The starting design was a 71-residue minibinder with two helices set against its target, alkyl hydroperoxide reductase C, a peroxide-reducing enzyme. All structures and binding changes described here came from computer prediction, and none was measured in the lab.

Target sequence: MVKVRQKAPTFEETAYVKGEFKTVKLSDYKGKWVVLFFYPLDFTFICPTEIERFAQMEKDFQKHNAVVLAASTDSEFSHKNWFESDTRLKGVKYPVIADTAHRLSSAYGVLLPDKGVALRGTFIIDPDGTLRYSVVSDLSVGRNVDETLRALQALQSGELCPVEWEPGQKTLGKA

Starting binder sequence: SIEEVIKELKSFKRLIKNMVEEGRYMIKEFRKNGDKKGLKEFLKHQKEYAKNLRKRAKKTLKKLIKLIKKQ

Modelled complex:
Amino acid sequence: MVKVRQKAPTFEETAYVKGEFKTVKLSDYKGKWVVLFFYPLDFTFICPTEIERFAQMEKDFQKHNAVVLAASTDSEFSHKNWFESDTRLKGVKYPVIADTAHRLSSAYGVLLPDKGVALRGTFIIDPDGTLRYSVVSDLSVGRNVDETLRALQALQSGELCPVEWEPGQKTLGKA
Amino acid sequence: SIEEVIKELKSFKRLIKNMVEEGRYMIKEFRKNGDKKGLKEFLKHQKEYAKNLRKRAKKTLKKLIKLIKKQ
């Protein structure tokens, strides 16, 4: 079970990245914030909308010293064939991890073992590898990517952010 | 390598399963909600996915045939 304030589960997996297969490790991102999100399946109608939204917002995450990583239990070949054939996904530049062994999905507590797919999980890992934010929803609930960016900025402020805080609003002091 | 091509071919089988499973669910939901426009657009999307998948699978099979001939 992953827990906020504890070390995020490490990983070393093959990812699809802009036409290539590369090994990605959590340690590759030391010094940066990591937004890791899971989606259930390649070659579906619904999943591309969330994936595309993270891609549209990637520069916003980068402005805040954060990288985006996606994961599903599909293979790197599945990722390559899907991301290169769906026009909504051709703009995706962040790595898409192939969790074919289910190690990553299991470690982050999002695996449905009887279906072999991941729930919709979104995790924020700080530059030291500590898990700071964790949201897991059922397959039917789409994600709010703007909320992910808001949460990142709240965590980066290092201050107590009141209920419904938005960037630029007053805080309650140091956290 | 022959092993990499086999792995890619297996991935197409999984992708077909993914499409069929979602397709059954989505068609049922569009019909339940009376969303004829959404259903039409979904079926058009599924047709394009199937066309793209077929094209890519044929390309991968050609790679396999070439590798077998070299043995």

The binder's first helix ran from the target's F77, S78 and N81, past D74, to a loop carrying the exposed hydrophobic residues F43, F45 and I46. Binder L15 and M19 lay against target F43, while binder R14 and N18 made polar bonds to target D74. The second helix covered the same loop and reached the target's W82, E84, S85, D86 and R88. Each variant was made from the best design so far, called the parent, and all substitutions were in the binder.

The first variant combined E4→L, N18→D and F42→I, and its predicted binding was weaker than the parent's. No reliable bound arrangement emerged, leaving only the old contacts as a guide. Binder N18 had hydrogen-bonded to target D74 and the backbone of target D42. Aspartate lacks asparagine's donor group and would bring negative charge beside those acids, making it a plausible culprit. However, binder F42 had also rested on target F45, and binder E4 had grazed target F77.

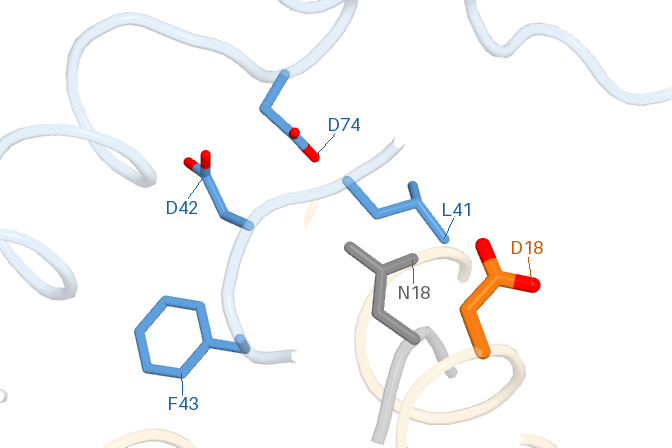
N18→D is shown with the old side chain in gray, the new one in orange and target L41, D42, F43 and D74 in blue. These views use one predicted model apiece and draw its polar contacts as dashes; the discussion ignores those that don't recur across predictions.

When R14→N, E22→V and H45→W were introduced together, predicted binding declined. Again the binder could not be placed with confidence. Its R14 had formed a salt bridge with target D74, its E22 had hydrogen-bonded to the backbone of target F45 and I46, and its H45 had bonded to target R88. Asparagine carries no charge, valine's side chain cannot hydrogen-bond, and tryptophan is much bulkier than histidine, so any of the three could have mattered.

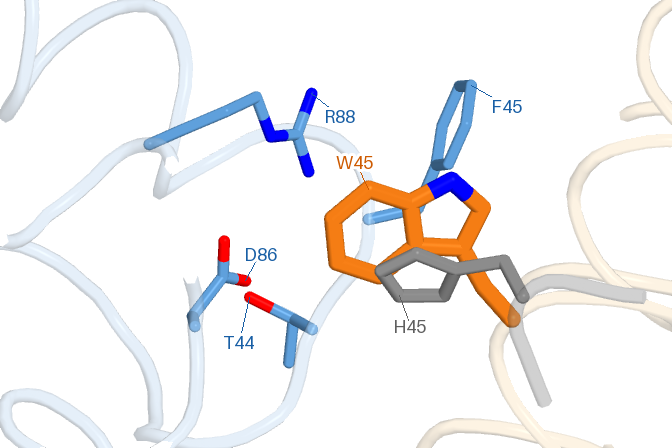
H45→W is shown with target T44, F45, D86 and R88.

Grafting E22→D and Y49→L onto the parent improved its predicted grip on the target. In the first helix, the shorter D22 kept contact with target T44 and a hydrogen bond to the backbone of target F45. In the second, L49 gave up the tyrosine's bonds to target T44, W82 and D86, and nestled against target F43, S85 and D86. Leucine may have fitted more easily beside the phenyl ring of F43, but the contacts did not clearly explain the gain. The pair was carried forward in the new parent.

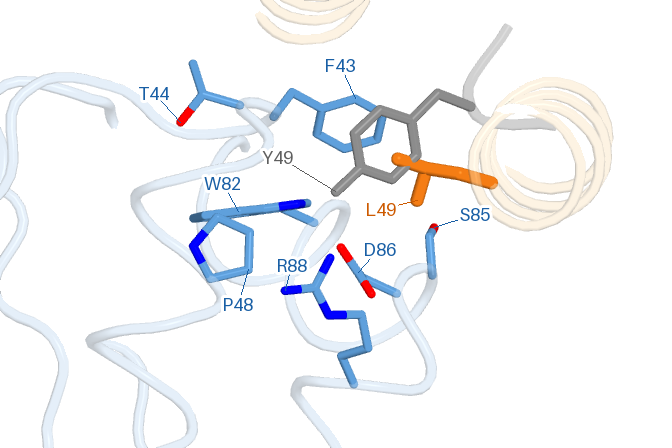
Y49→L is shown with target F43, T44, W82, S85 and D86.

Edited by K7→R, the binder was expected to hold the target about as strongly as before. Both side chains, near the start of the first helix, formed a salt bridge with target E76 and leaned on target F77. Either long, positive residue apparently served, and the parent kept its lysine.

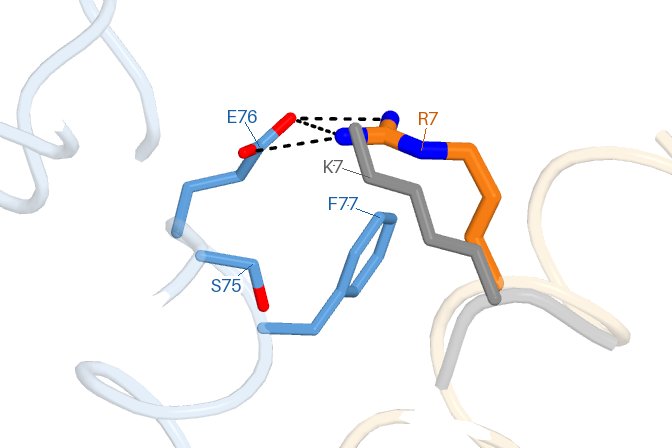
K7→R is shown with target S75, E76 and F77.

The predicted effect of E8→Q, D22→E and F30→R was weaker binding. Binder Q8 only brushed target F77 and N81, lacking the glutamate's hydrogen bond to N81, and binder R30 largely withdrew from target F45, which the phenylalanine had covered. The restored E22 kept the backbone bond, while binder K7 lost its salt bridge. Thinner coverage of the target's aromatic rings may have contributed, though no substitution was isolated.

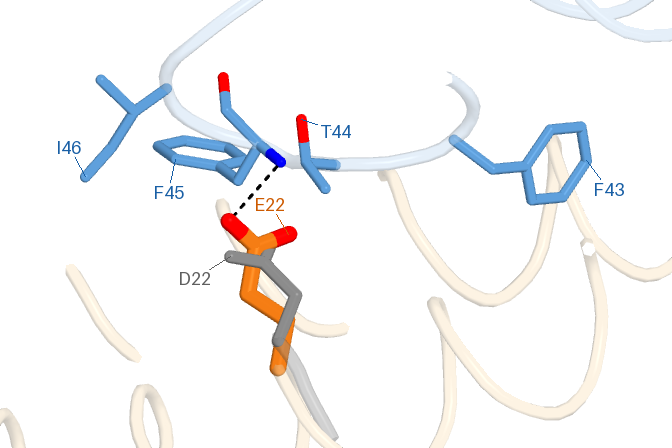
D22→E is shown with target F43, T44, F45 and I46.

Relative to the parent, L15→V, F42→M and L53→K greatly weakened the modelled association, and no dependable binding geometry was found. Binder L15 and L53 had both lain against target F43, one from each helix, and binder F42 against target F45. Shortening one leucine and replacing the other with a charged residue could have spoiled the hydrophobic surroundings of F43.

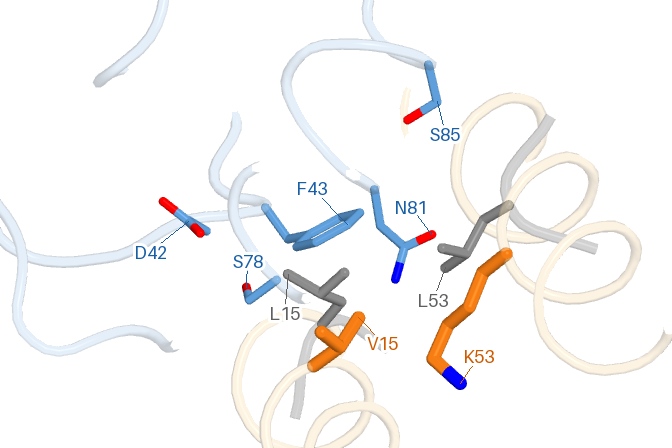
L15→V and L53→K are shown with target D42, F43, S78, N81 and S85.

For R56→T alone, the prediction was weaker binding. From the second helix, the arginine had hydrogen-bonded to target N81 and formed a salt bridge with target E84. The short, neutral threonine merely touched N81, and binder E8 and F12 lost their interactions with that residue too. The arginine's bonds seemed to outweigh any repulsion from the target's nearby K80.

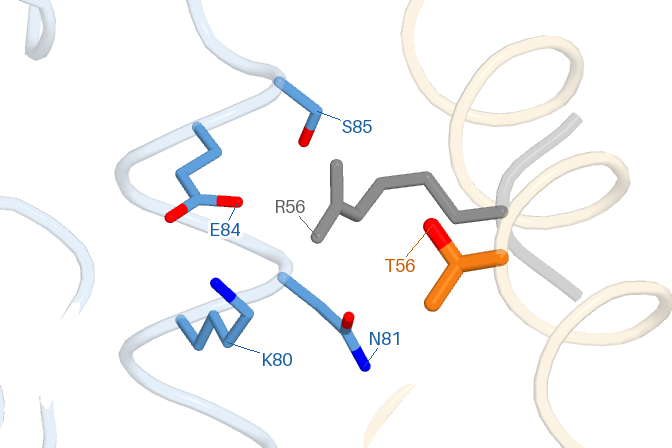
R56→T is shown with target K80, N81, E84 and S85.

When F42→L was introduced, predicted binding improved. The leucine, in the second helix, rested against target F45 just as the phenylalanine had. Elsewhere, binder N18 regained a hydrogen bond to target D74, and binder E48 gained one to the backbone of target T87, though it also came near the like-charged target D86. The smaller hydrophobic side chain may have let the helices settle better. This variant became the parent.

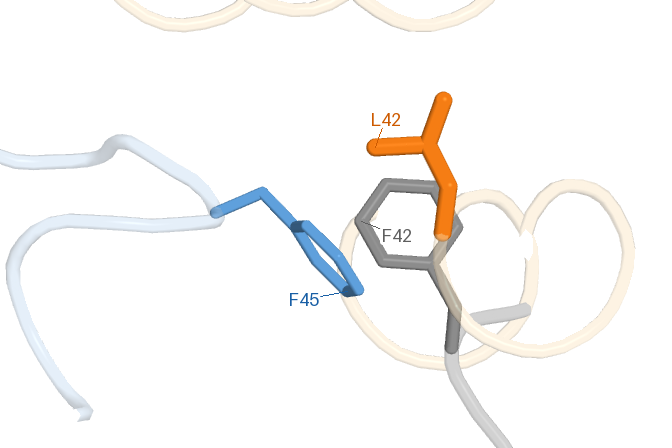
F42→L is shown with target F45.

Adding E8→N, L15→I and H45→Y tightened the modelled grip on the target. Binder N8 preserved the contact with target F77 and the hydrogen bond to target N81, and binder I15 stayed against target F43 and S78. Binder Y45 still touched target F45 and bonded to target D86, but exchanged the histidine's bond to target R88 for one to target W82. Tyrosine suits such a boundary, offering a ring to a hydrophobic neighbor and a hydroxyl to polar ones. Binder E48 also left the vicinity of target D86. Credit could not be divided, and all three substitutions passed into the new parent.

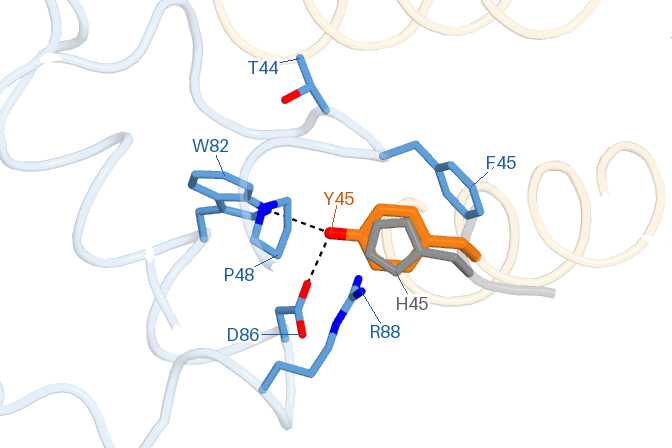
H45→Y is shown with target T44, F45, W82, D86 and R88.

With F12→G and E41→D, the binder was predicted to bind about as strongly as the parent, which was retained. Glycine gave up binder F12's contact with target N81, and binder S11 lost its hydrogen bond there. Meanwhile binder D41 moved against target F45, which the glutamate had only skimmed, and binder Y45 gained a bond to the backbone of target T44. These changes may have offset one another.

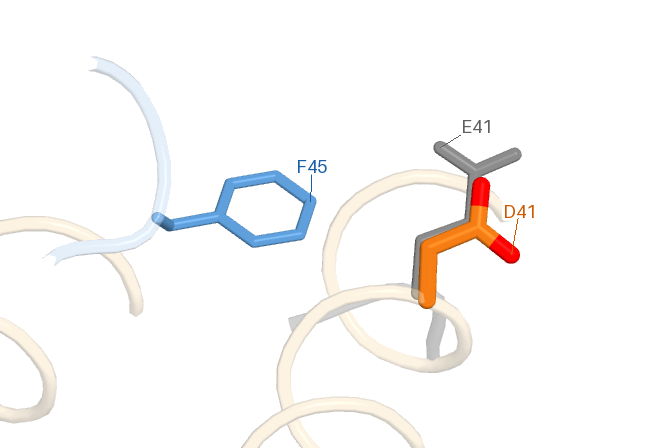
E41→D is shown with target F45.

The computed effect of F12→L and D22→T was much weaker binding. Binder L12 scarcely reached target N81. Binder T22 still touched target T44 but lacked the hydrogen bond to the backbone of target F45, and binder S11 and R14 lost bonds as well. Since even glycine at position 12 had been tolerated in the previous variant, suspicion fell mainly on the threonine, which cannot reproduce aspartate's reach or charge.

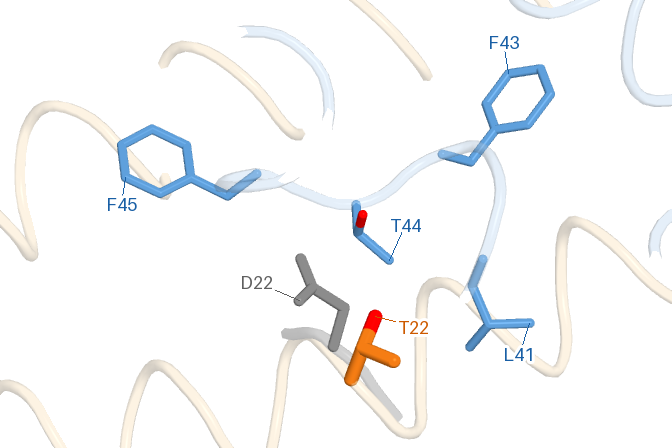
D22→T is shown with target L41, F43, T44 and F45.

Compared with the parent, S11→N and L42→F sharply weakened the predicted association. Binder N11 bonded to the backbone of target S78 instead of to target N81, while binder R14 lost its bond to target T73 and binder I15 came away from target S78. The larger residue may have displaced the first helix. The restored binder F42 still met target F45, but it reversed an earlier gain and probably shared the blame.

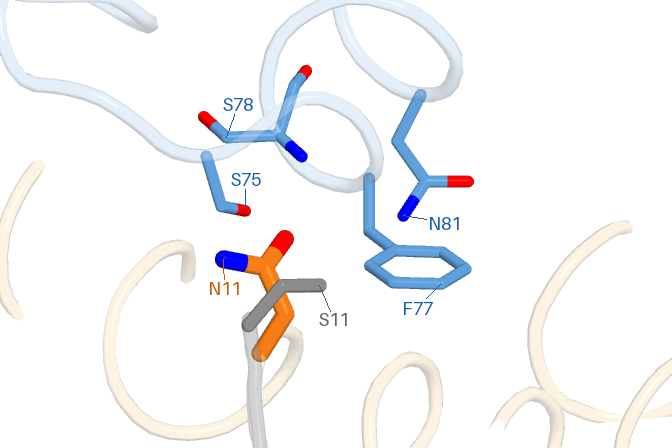
S11→N is shown with target S75, F77, S78 and N81.

For D22→Q with Y45→F, the prediction was far weaker binding. Binder Q22 retained the aspartate's contacts, including the backbone bond, although it removed a charge. The new phenylalanine lay against the target's T44, F45 and R88 but, having no hydroxyl, could not bond to target W82 or D86. Binder S11 and N18 also lost hydrogen bonds. The missing hydroxyl was the most direct explanation, though it was not tested separately.

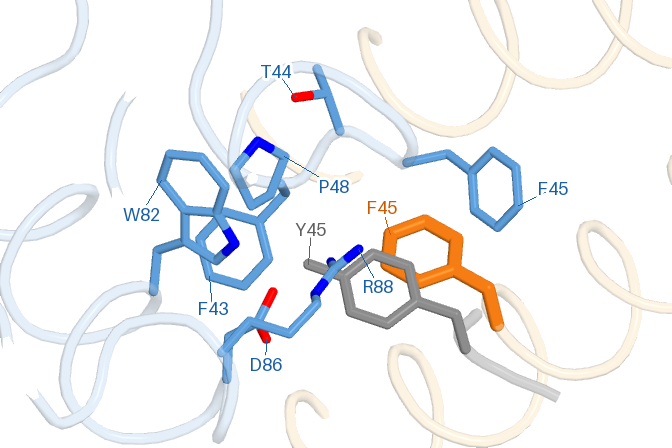
Y45→F is shown with target T44, F45, W82, D86 and R88.

When N8→T was introduced alone, predicted binding fell steeply. The threonine made only glancing contact with target F77 and N81 and lost the hydrogen bond to N81. Nearby, binder E4 left target F77, and binder S11 left target S78 and N81. Glutamate and asparagine had both made the bond from position 8, whereas the longer glutamine had not, so precise placement of the polar group seemed to matter more than length or charge.

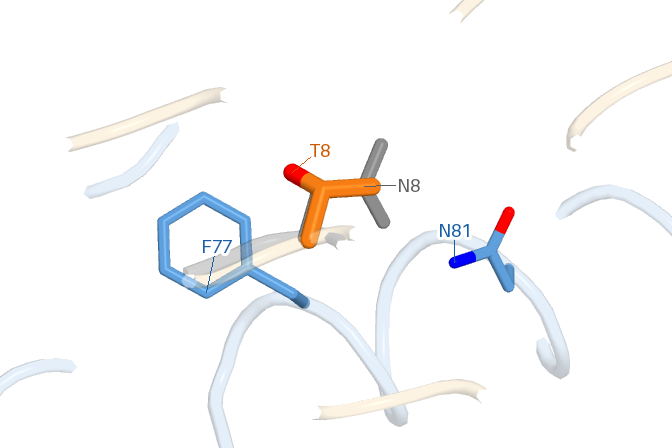
N8→T is shown with target F77 and N81.

Grafting S11→N, I15→E and N52→L onto the parent greatly loosened its predicted grip. Binder N11 and E15 found new hydrogen bonds, to target S75 and N81 respectively, but E15 placed a charge against hydrophobic target F43. Binder L52 could not keep the bond to the backbone of target S85, and binder N8 lost its hold on target F77 and N81. The new bonds apparently did not repay these costs.

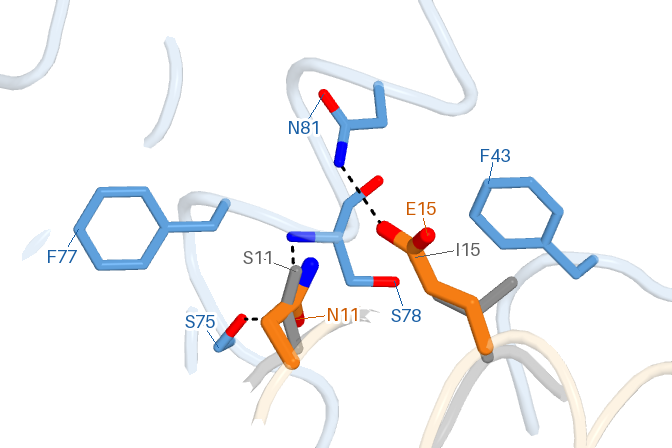
S11→N and I15→E are shown with target F43, S75, F77, S78 and N81.

Carrying K7→E, E41→Y and R56→M, the binder was expected to bind far less strongly. Binder E7 still touched target F77 but brought negative charge toward target E76, while binder Y41 added contact with target F45. Binder M56 stretched along target N81, E84 and S85 without the arginine's hydrogen bond or salt bridge. Together with the threonine result, this suggested that position 56 needed polar bonding as well as length.

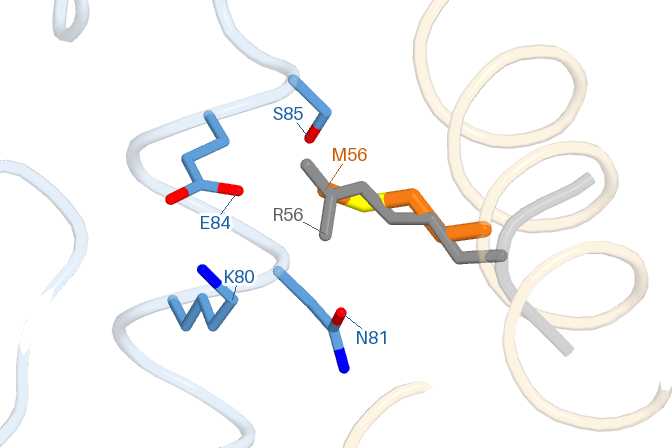
R56→M is shown with target K80, N81, E84 and S85.

The modelled effect of S11→R and R56→N was much weaker binding. Binder R11 gained a salt bridge with target E76 but abandoned target S78 and N81, and binder N8 lost its bond to N81. Binder N56 still bonded to N81 but could not form the salt bridge with target E84. A new charge pair apparently could not compensate for disturbing this region, and the parent stood.

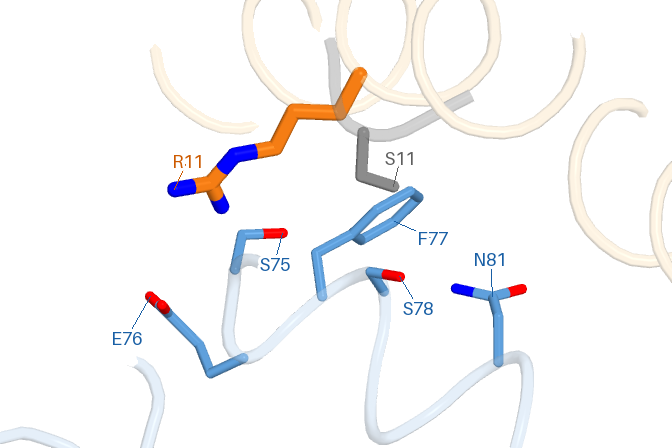
S11→R is shown with target S75, E76, F77, S78 and N81.

The best design overall therefore carried E8→N, L15→I, E22→D, F42→L, H45→Y and Y49→L. It was predicted to bind far better than the starting design, with a confidently modelled interface.

Final binder sequence: SIEEVIKNLKSFKRIIKNMVEDGRYMIKEFRKNGDKKGLKELLKYQKELAKNLRKRAKKTLKKLIKLIKKQ

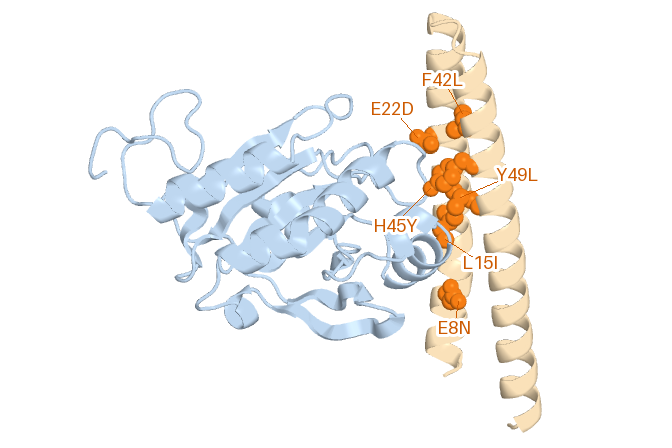
The whole final complex is shown with the target in pale blue, the binder in pale orange and the side chains that differ from the start as orange spheres.

For this target, the predictions favored hydrophobic cover for its exposed rings, bordered by well-placed polar groups. Target F43 was served by binder I15, M19 and L49, and target F45 by binder M26, F30 and L42, with leucine preferred to phenylalanine at position 42. Target N81 was best met by asparagine at binder position 8, a small serine at 11 and an arginine at 56 that also paired with target E84. The favored design further used R14 and N18 for target D74, D22 for the backbone of target F45, N52 for the backbone of target S85, and the hydroxyl of Y45 for target W82 and D86.

The predictions argued against threonine at binder positions 8 and 56. Less certainly, because these changes came in combinations, they disfavored larger residues at 11, charges beside target F43 or F45, an acid facing target D74, and removal of the backbone bond at 22 or the hydroxyl at 45.